Side-chain choices for a minibinder against a spider AKAP7-like phosphoesterase domain

The chemical problem at this site was how to cover a mixed surface. It offered the backbone of a strand, a stretch of leucines and isoleucines, and a scattering of charged groups, many of them lysines. A binder had to pay for stripping water from the polar parts while fitting the greasy ones.

The target was an A-kinase anchor protein 7-like phosphoesterase domain-containing protein from Araneidae, the orb-weaver spiders, possibly just one domain of it. Nothing was tested at the bench, so every structure and every effect on binding came from a model.

Target sequence: MNVTSTLHITLMVINVSDEDTHERALRALHNVYDECNEVMYQDPMQLEFSGLGNFGDRVLYAKIKRDQQYRRLCSLAESVKRHFAKVNIFSTDSRPFNPHLTIAKIDFSMKEQKGLEKINPNLYASLINKHIGFQTIDGIQLLSMRSPKDDAGYYTGDSLIFKSPATCEEPQSKRRKSLALIN

Starting 94-residue minibinder: MKSFFLDEVKIKSEERLIVVILLIAILSSDNEDELLKDIDKALENIMKAVKYPEKALFALKKAIVILDFIDDISEENKKKAKERLEKYIKEMQK

Predicted structure:
Amino acid sequence: MNVTSTLHITLMVINVSDEDTHERALRALHNVYDECNEVMYQDPMQLEFSGLGNFGDRVLYAKIKRDQQYRRLCSLAESVKRHFAKVNIFSTDSRPFNPHLTIAKIDFSMKEQKGLEKINPNLYASLINKHIGFQTIDGIQLLSMRSPKDDAGYYTGDSLIFKSPATCEEPQSKRRKSLALIN
Amino acid sequence: MKSFFLDEVKIKSEERLIVVILLIAILSSDNEDELLKDIDKALENIMKAVKYPEKALFALKKAIVILDFIDDISEENKKKAKERLEKYIKEMQK
């Protein structure tokens, strides 16, 4: 079991159906990075996770405490939307921004049709308001949900790690705690 | 700073959901007293809500095994968590 899998918080979901759109998405991702990298490196965004929730009894997620760091996250999400709009790429989801950390999803594969159909929230009632921990955000990513996952079982894509402009780029040995645009 | 490394866990059964819940309770605890209290409270809620009690027993056994592979918990807390889960397993098998 690989316990070092990378986690992500979705900022925006887009549809990338061809190479031209993919190239424009990468440009937008780099433009977001150029706008936020210095601040994120010098004053890292640290999110506090407290409490659990679910979506439709199918997705268990950790809630993000609504403090100043949460407000920074919302501002970054707006910057993402603005930069992607400049390259004519728009979110496929019209709902309000609701950042969260997905922990588990019900697997509805054909092999498990008689399995668990719903998450019973009473099972995690003791954790509904429990402080869970902190995460420092390392970078931003354009992740593909349609491409094969990597050897650690994580989505693949392009990653931009926050770093000092004067520092040589170091190889990424472990992907953790990044913000993501999900394709 | 703690990392959440259970992203994209696919849940095929109530047992696996219970394992995830137990691991969250254990990993979110900062000290021994909090750890044991959180384990006790999580199991109290699980046993009240679980459809099949034998699934909770198997989930406890799985959680003990998985803890050996988690780097984000001190060895002391890992040992204490395993000991507490083992105590529950013994009580449930009586």

Substitutions always refer to the binder, and each mutant was compared with the parent, meaning the best design up to that point.

On the matter of A42N, predicted binding was essentially unaffected. A42, in the binder's second helix, had only grazed target S126. The asparagine reached target L127, and binder N45 gained a hydrogen bond to S126, but binder M1 and D38 lost packing against target Q46 and K130. The gains and losses may have cancelled, and the starting design remained the parent.

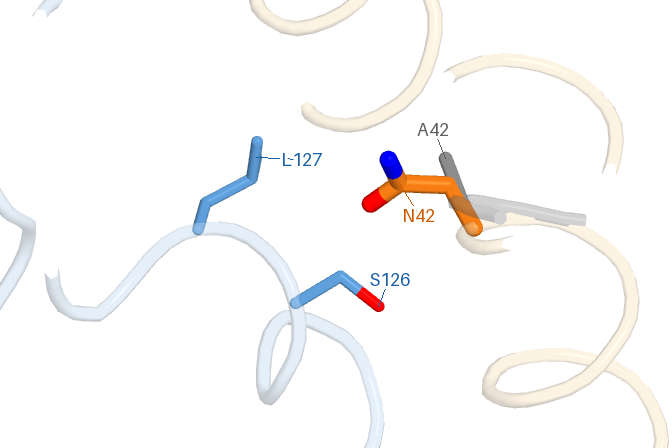
A42N beside target S126 and L127, with the old side chain gray, the new one orange and target residues blue. In every panel, a dashed line is a polar contact in that particular model; the description keeps to bonds found in a majority of the models.

Engineered into the parent, S3E/K10L tightened modelled binding. In the binder's N-terminal loop, S3 had hardly reached target Q135 and K177, whereas the glutamate formed a salt bridge with K177. On the binder's strand, K10 had rested on target D107 but also sat near the like charge of target K149; leucine removed that charge and made only light contact. Binder F4 gained a backbone hydrogen bond with target F134, and binder F5 and D72 engaged target R175. Better charge matching was a plausible cause, though this mutant alone could not divide the credit. It became the parent.

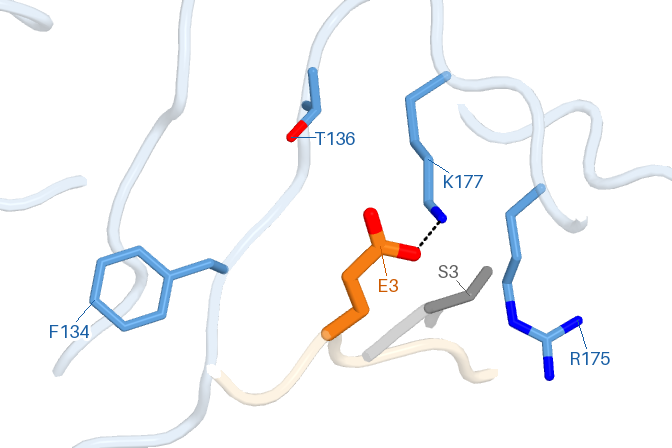
S3E with target F134, T136, R175 and K177, the old binder laid onto the new pose.

Once I11L was introduced, the computed interaction strengthened. Both isomers at this strand position lay against target A104, K105, I106, L116 and I119, and both made backbone hydrogen bonds with K105 and D107. Nearby, binder L10 settled onto D107, and farther off binder K41 met target S126. Moving the branch away from the backbone may have improved the fit, although the unchanged partners at position 11 left that unproven. I11L was carried forward, making S3E/K10L/I11L the parent.

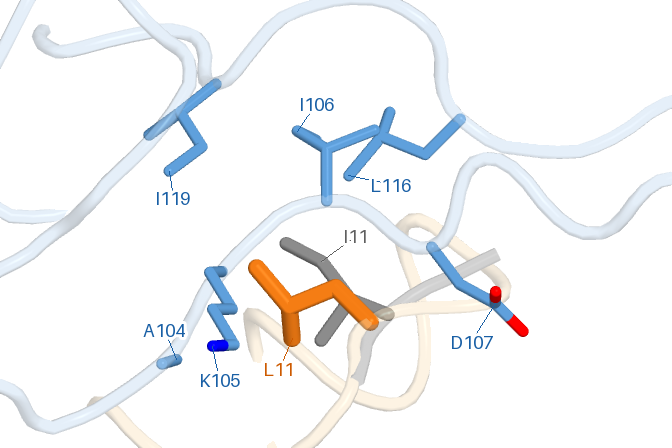
I11L among target A104, K105, I106, D107, L116 and I119.

After F4L/K41Y, the predicted affinity was lower. Binder F4 had covered target I132 and G133 while its backbone hydrogen-bonded to F134 and Q135; leucine kept only the I132 contact. In the second helix, tyrosine leaned on target S126 just as the lysine had. Binder E3 gained a salt bridge to target R175, but contacts with target L7 and K130 were lost. The missing ring looked the likelier culprit, though neither substitution was tested alone.

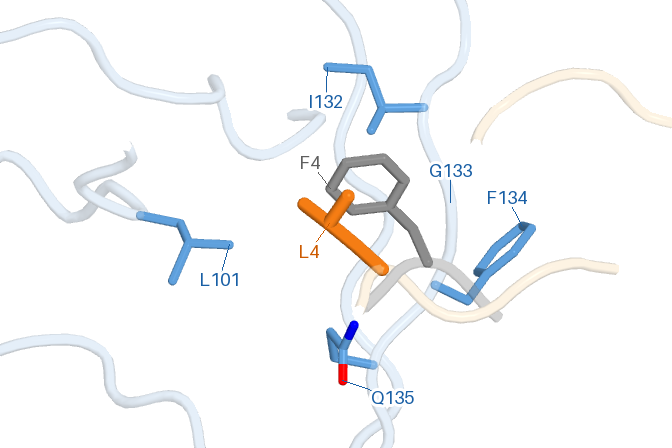
F4L with target L101, I132, G133, F134 and Q135.

The K12S/S13F mutant's modelled grip was far looser than the parent's. In the loop after the binder's strand, K12 had lain against target D107, and S13 had just brushed target L116. The mutant could not be placed reliably, so its contacts were unknown. Shortening the lysine or crowding a short loop with a phenyl ring could each have been responsible.

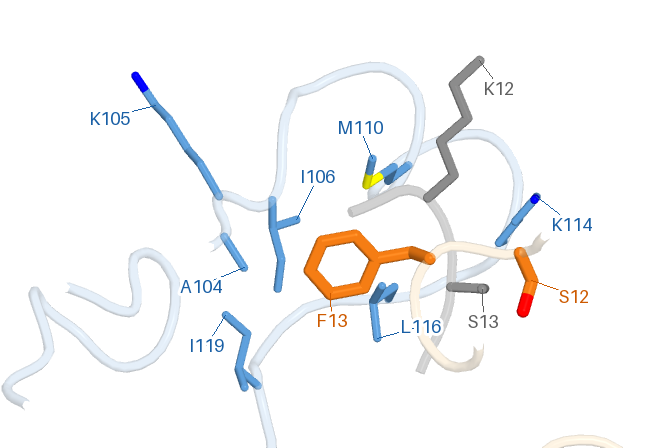
K12S/S13F near target A104, K105, I106, M110, K114, L116 and I119.

On the matter of E8D, computed binding suffered. Binder E8, just before the strand, had rested against target T102, formed a salt bridge with K105 and hydrogen-bonded to Y155. Aspartate kept none of this and only skimmed target K149, and binder F4 lost its backbone bond to target F134. Since the charge was unchanged, the carboxylate apparently needed glutamate's extra methylene to reach its partners.

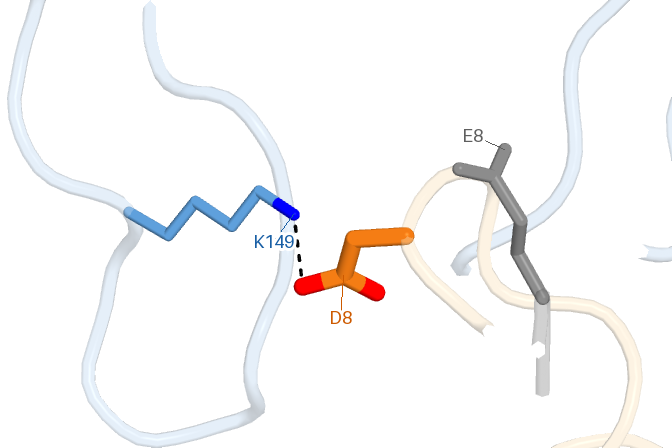
E8D and target K149, with the old binder laid onto the new pose.

Built into the parent, M1Q/F5L loosened predicted binding. Glutamine at the binder's N-terminus retained methionine's neighbours, now hydrogen-bonding to target Q46 and still touching F134. The bigger change was at binder F5, whose ring had spanned target S5, L7, R175 and K177. Leucine was left with a backbone hydrogen bond to R175, and the salt bridge from binder D72 to R175 disappeared. A flat ring suits the long stems of arginine and lysine, so its removal may have mattered most, but M1Q could not be excluded.

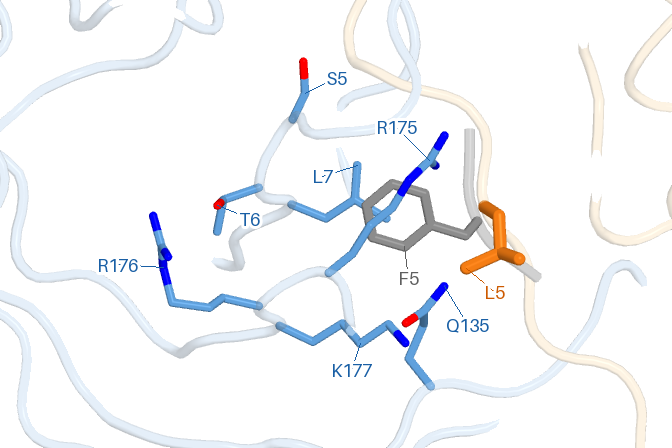
F5L with target S5, T6, L7, Q135, R175, R176 and K177.

Once E14L was introduced, the modelled interaction weakened drastically. Binder E14, early in the first helix, had lain against target L123, so a leucine might have seemed a natural partner. Yet no trustworthy complex emerged, and that modest contact did not explain so large an effect.

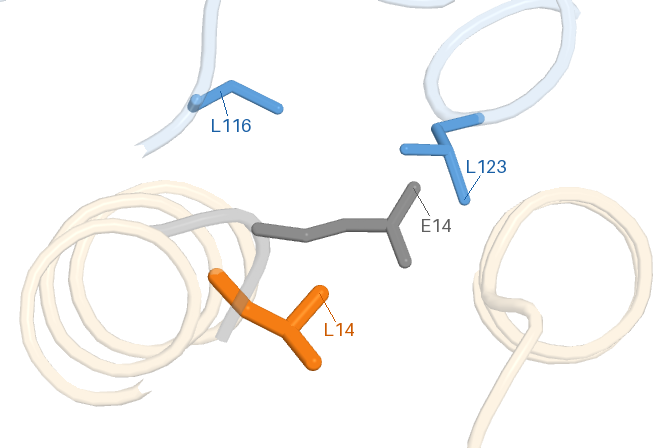
E14L near target L116 and L123, the variant laid onto the earlier design's pose.

After E8A/A49R, the expected affinity was much lower, and the binder's placement became uncertain. Alanine could not supply E8's salt bridge to target K105 or its hydrogen bond to Y155. Meanwhile, a long, charged arginine replaced the small A49, which had tucked the binder's second helix against target N122 and L123. Lost polar bonds, crowding or both could have been to blame.

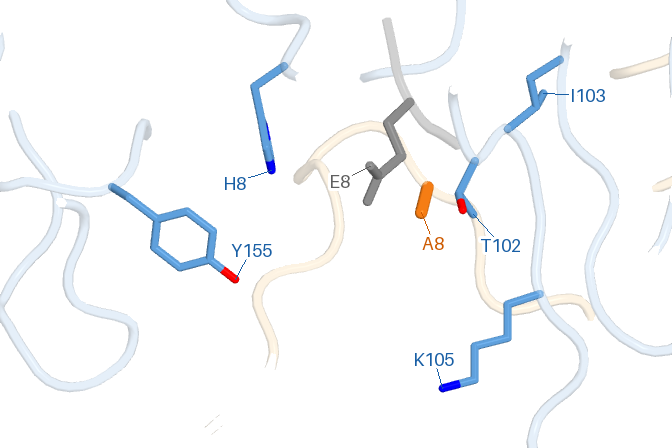
E8A with target H8, T102, I103, K105 and Y155.

The F5D/L10E mutant's predicted hold on the target was looser than before. Aspartate gave up the broad coverage of binder F5 and merely grazed target L7 and Q135, despite the basic residues nearby. Glutamate at binder position 10 still touched target D107, but now set one negative charge beside another. Binder K12 lost D107, and the bridge from binder D72 to target R175 broke. Both substitutions offered plausible penalties, which could not be separated.

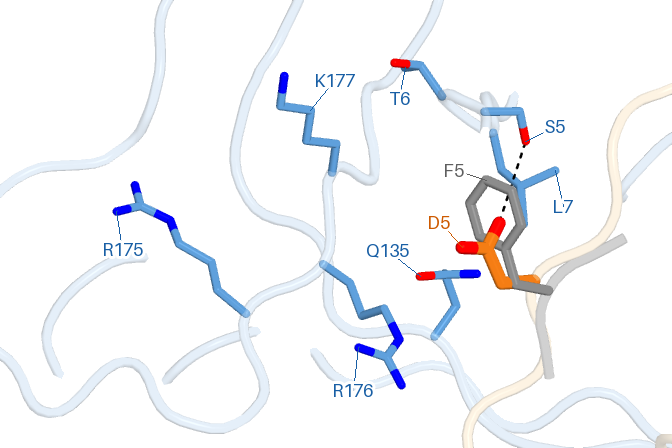
F5D with target S5, T6, L7, Q135, R175, R176 and K177.

As for E34D, computed binding was about the same. Binder E34, in the second helix, had formed a salt bridge with target K130, while the shorter aspartate made no lasting contact. That bridge seemed dispensable, perhaps because binder D38 also paired with K130. The parent was kept.

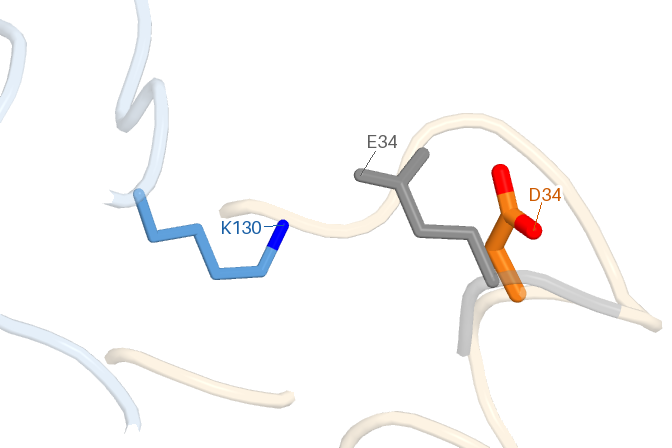
E34D and target K130.

Engineered into the parent, E14S greatly loosened modelled binding. Serine replaced the glutamate that had touched target L123, and again the complex could not be modelled with confidence. With both a greasy and a small polar replacement faring badly, the charge may have mattered, perhaps by stabilizing the start of the binder's helix. The contacts themselves gave no answer.

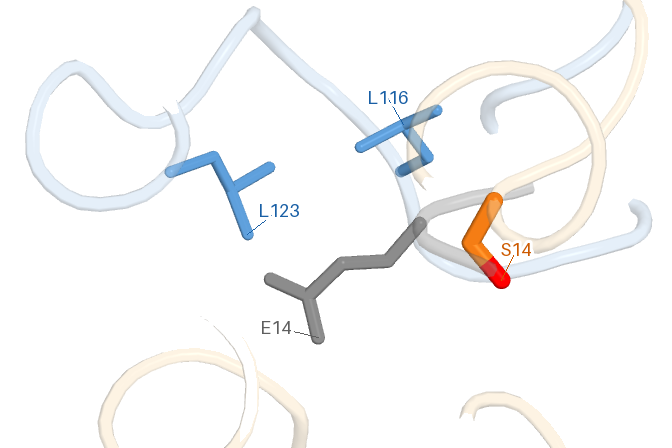
E14S near target L116 and L123.

Once L11A was introduced, the predicted interaction weakened sharply. Alanine preserved the backbone hydrogen bonds to target K105 and D107 but lost all the leucine's packing against A104, K105, I106, L116 and I119. Binder E3, F4 and F5 also lost contacts with target K177, G133 and L7, respectively. Strand pairing alone was apparently not enough without a large aliphatic side chain filling this patch.

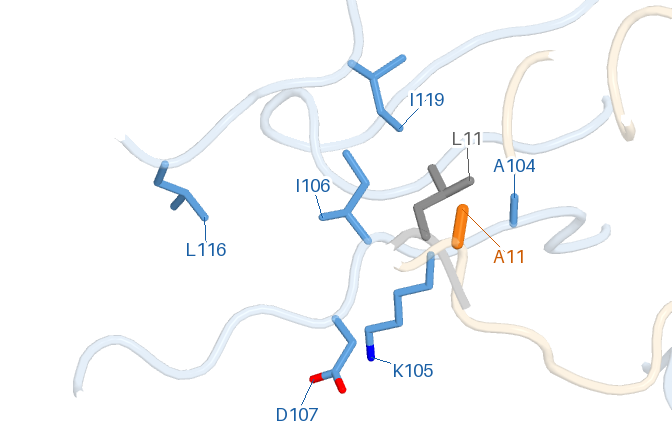
L11A among target A104, K105, I106, D107, L116 and I119.

After L17S, the computed affinity was roughly unchanged. Binder L17, in the first helix, had sat against target I119 and L123, which serine only skimmed. Binder K12 gained a backbone hydrogen bond with target L116, while binder L11 lost its packing there. The new bond may have compensated, or L17 may have contributed little despite its hydrophobic neighbours. The parent stayed.

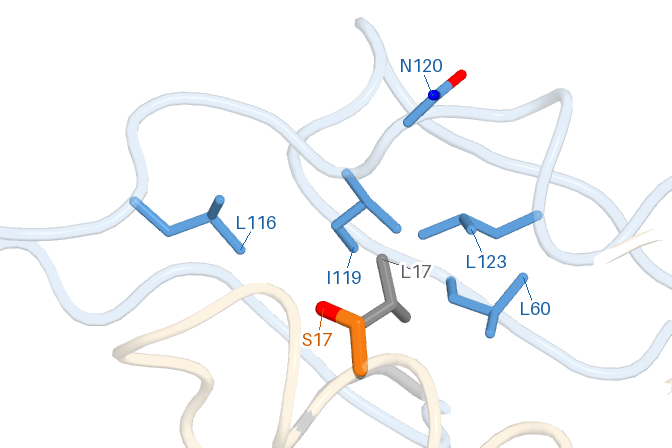
L17S with target L60, L116, I119, N120 and L123.

The L6T mutant's modelled grip was looser than the parent's. Binder L6 had made only glancing contact with target L7 and I103, and the threonine gained a backbone hydrogen bond to the target's own T6. However, binder M1 and K2 let go of target F134, and binder E3 lost its bridge to target K177. The leucine may have helped to position the N-terminal loop.

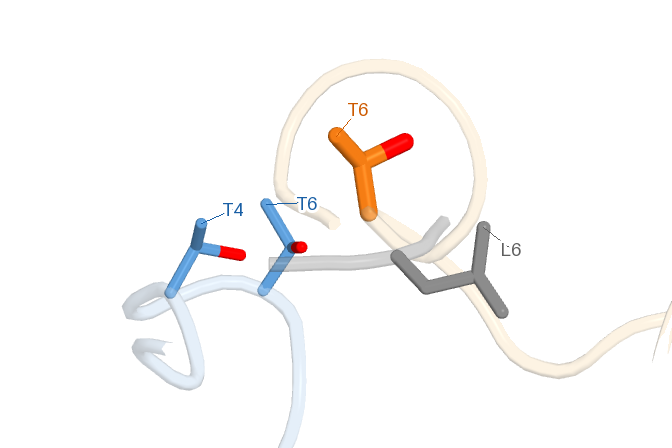
Binder L6T with target T4 and T6, the old binder laid onto the new pose.

On the matter of L10K, predicted binding was hardly affected, and the parent was retained. Binder L10 had touched target K105 and D107. The restored lysine kept D107 and again lay near the positive charge of target K149, while binder E8 lost its hydrogen bond to target Y155. This tolerance suggested that S3E had supplied most of the earlier S3E/K10L gain, with the caveat that I11L was now present too.

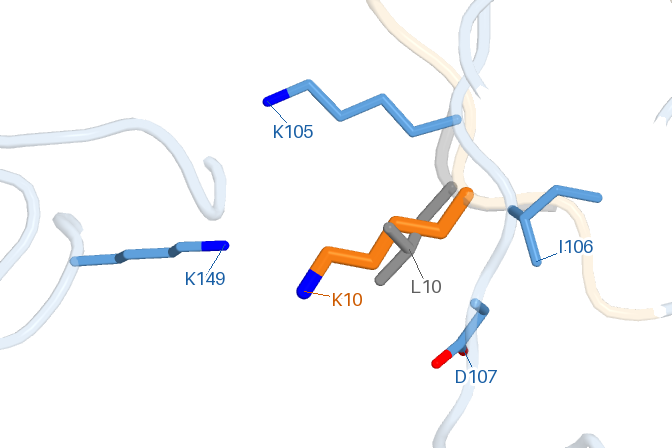
L10K with target K105, I106, D107 and K149.

Introduced into the parent, E8Q/V20W loosened computed binding severely. Glutamine had the length to stay against target T102, but lacked the charge for the K105 salt bridge and also lost Y155. In the binder's first helix, V20 had been at the fringe of target L60 and I103, and tryptophan pressed onto I103. Binder F4 picked up target L101 and I103, but N-terminal contacts with target K177, G133 and L7 went. The neutralized charge, the added bulk or both may have unsettled the interface.

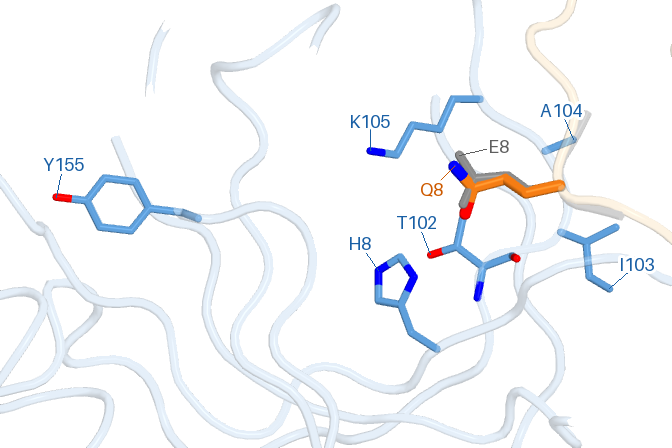
E8Q with target H8, T102, I103, A104, K105 and Y155.

Once E8D/L10Y was introduced, the predicted interaction weakened greatly. Aspartate held none of E8's target partners, while tyrosine lay against target K105 and D107 as leucine had. The binder shifted position, and its N-terminus lost contacts with target F134 and K177. The drop was larger than for E8D alone, so the tyrosine probably added to the damage, at least in this combination.

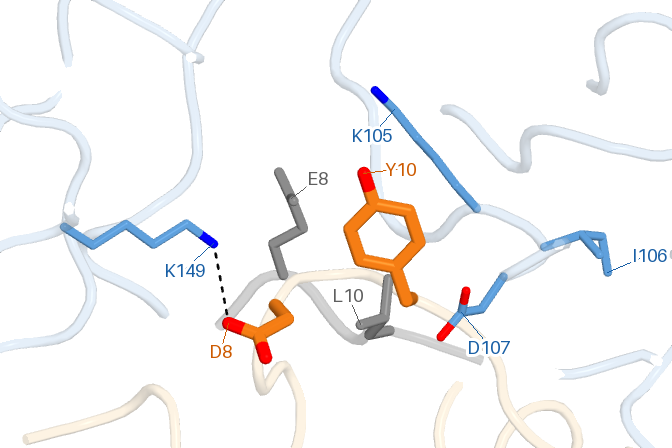
E8D/L10Y with target K105, I106, D107 and K149, the old binder laid onto the new pose.

The best design overall was S3E/K10L/I11L, which had a confidently modelled interface and was predicted to bind far better than the start.

Final sequence: MKEFFLDEVLLKSEERLIVVILLIAILSSDNEDELLKDIDKALENIMKAVKYPEKALFALKKAIVILDFIDDISEENKKKAKERLEKYIKEMQK

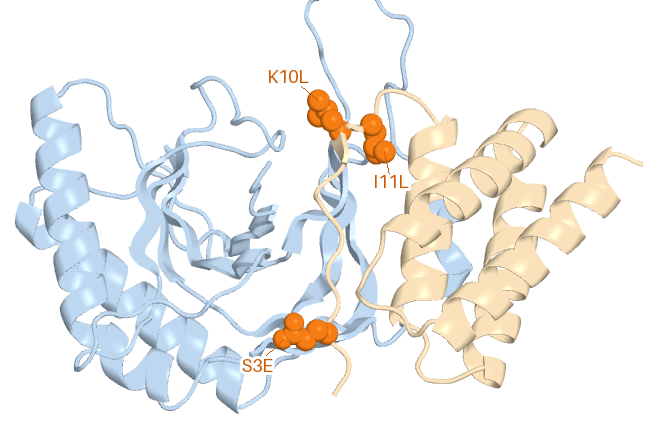
The whole final complex, with the target pale blue, the binder pale orange and side chains that differ from the start as orange spheres.

The predictions favored a binder strand paired with the target's backbone from I103 to D107, with a large aliphatic residue at binder position 11, preferably leucine, covering target A104, I106, L116 and I119. They favored glutamate at binder position 8 for target K105 and Y155, and probably at position 3 for target K177. The phenylalanines at binder positions 4 and 5, against target I132 and G133 and against L7, R175 and K177, looked worth keeping, though each was only replaced alongside another residue. So did binder L6 and especially E14, despite their sparse contacts.

There was more latitude at binder positions 10 (leucine or lysine), 17, 34 and 42. The predictions argued against shrinking position 11 and against shortening or neutralizing E8. Less certainly, because the evidence came from double mutants, they also argued against an acid or an aromatic ring at position 10 and against extra bulk at positions 13, 20 and 49.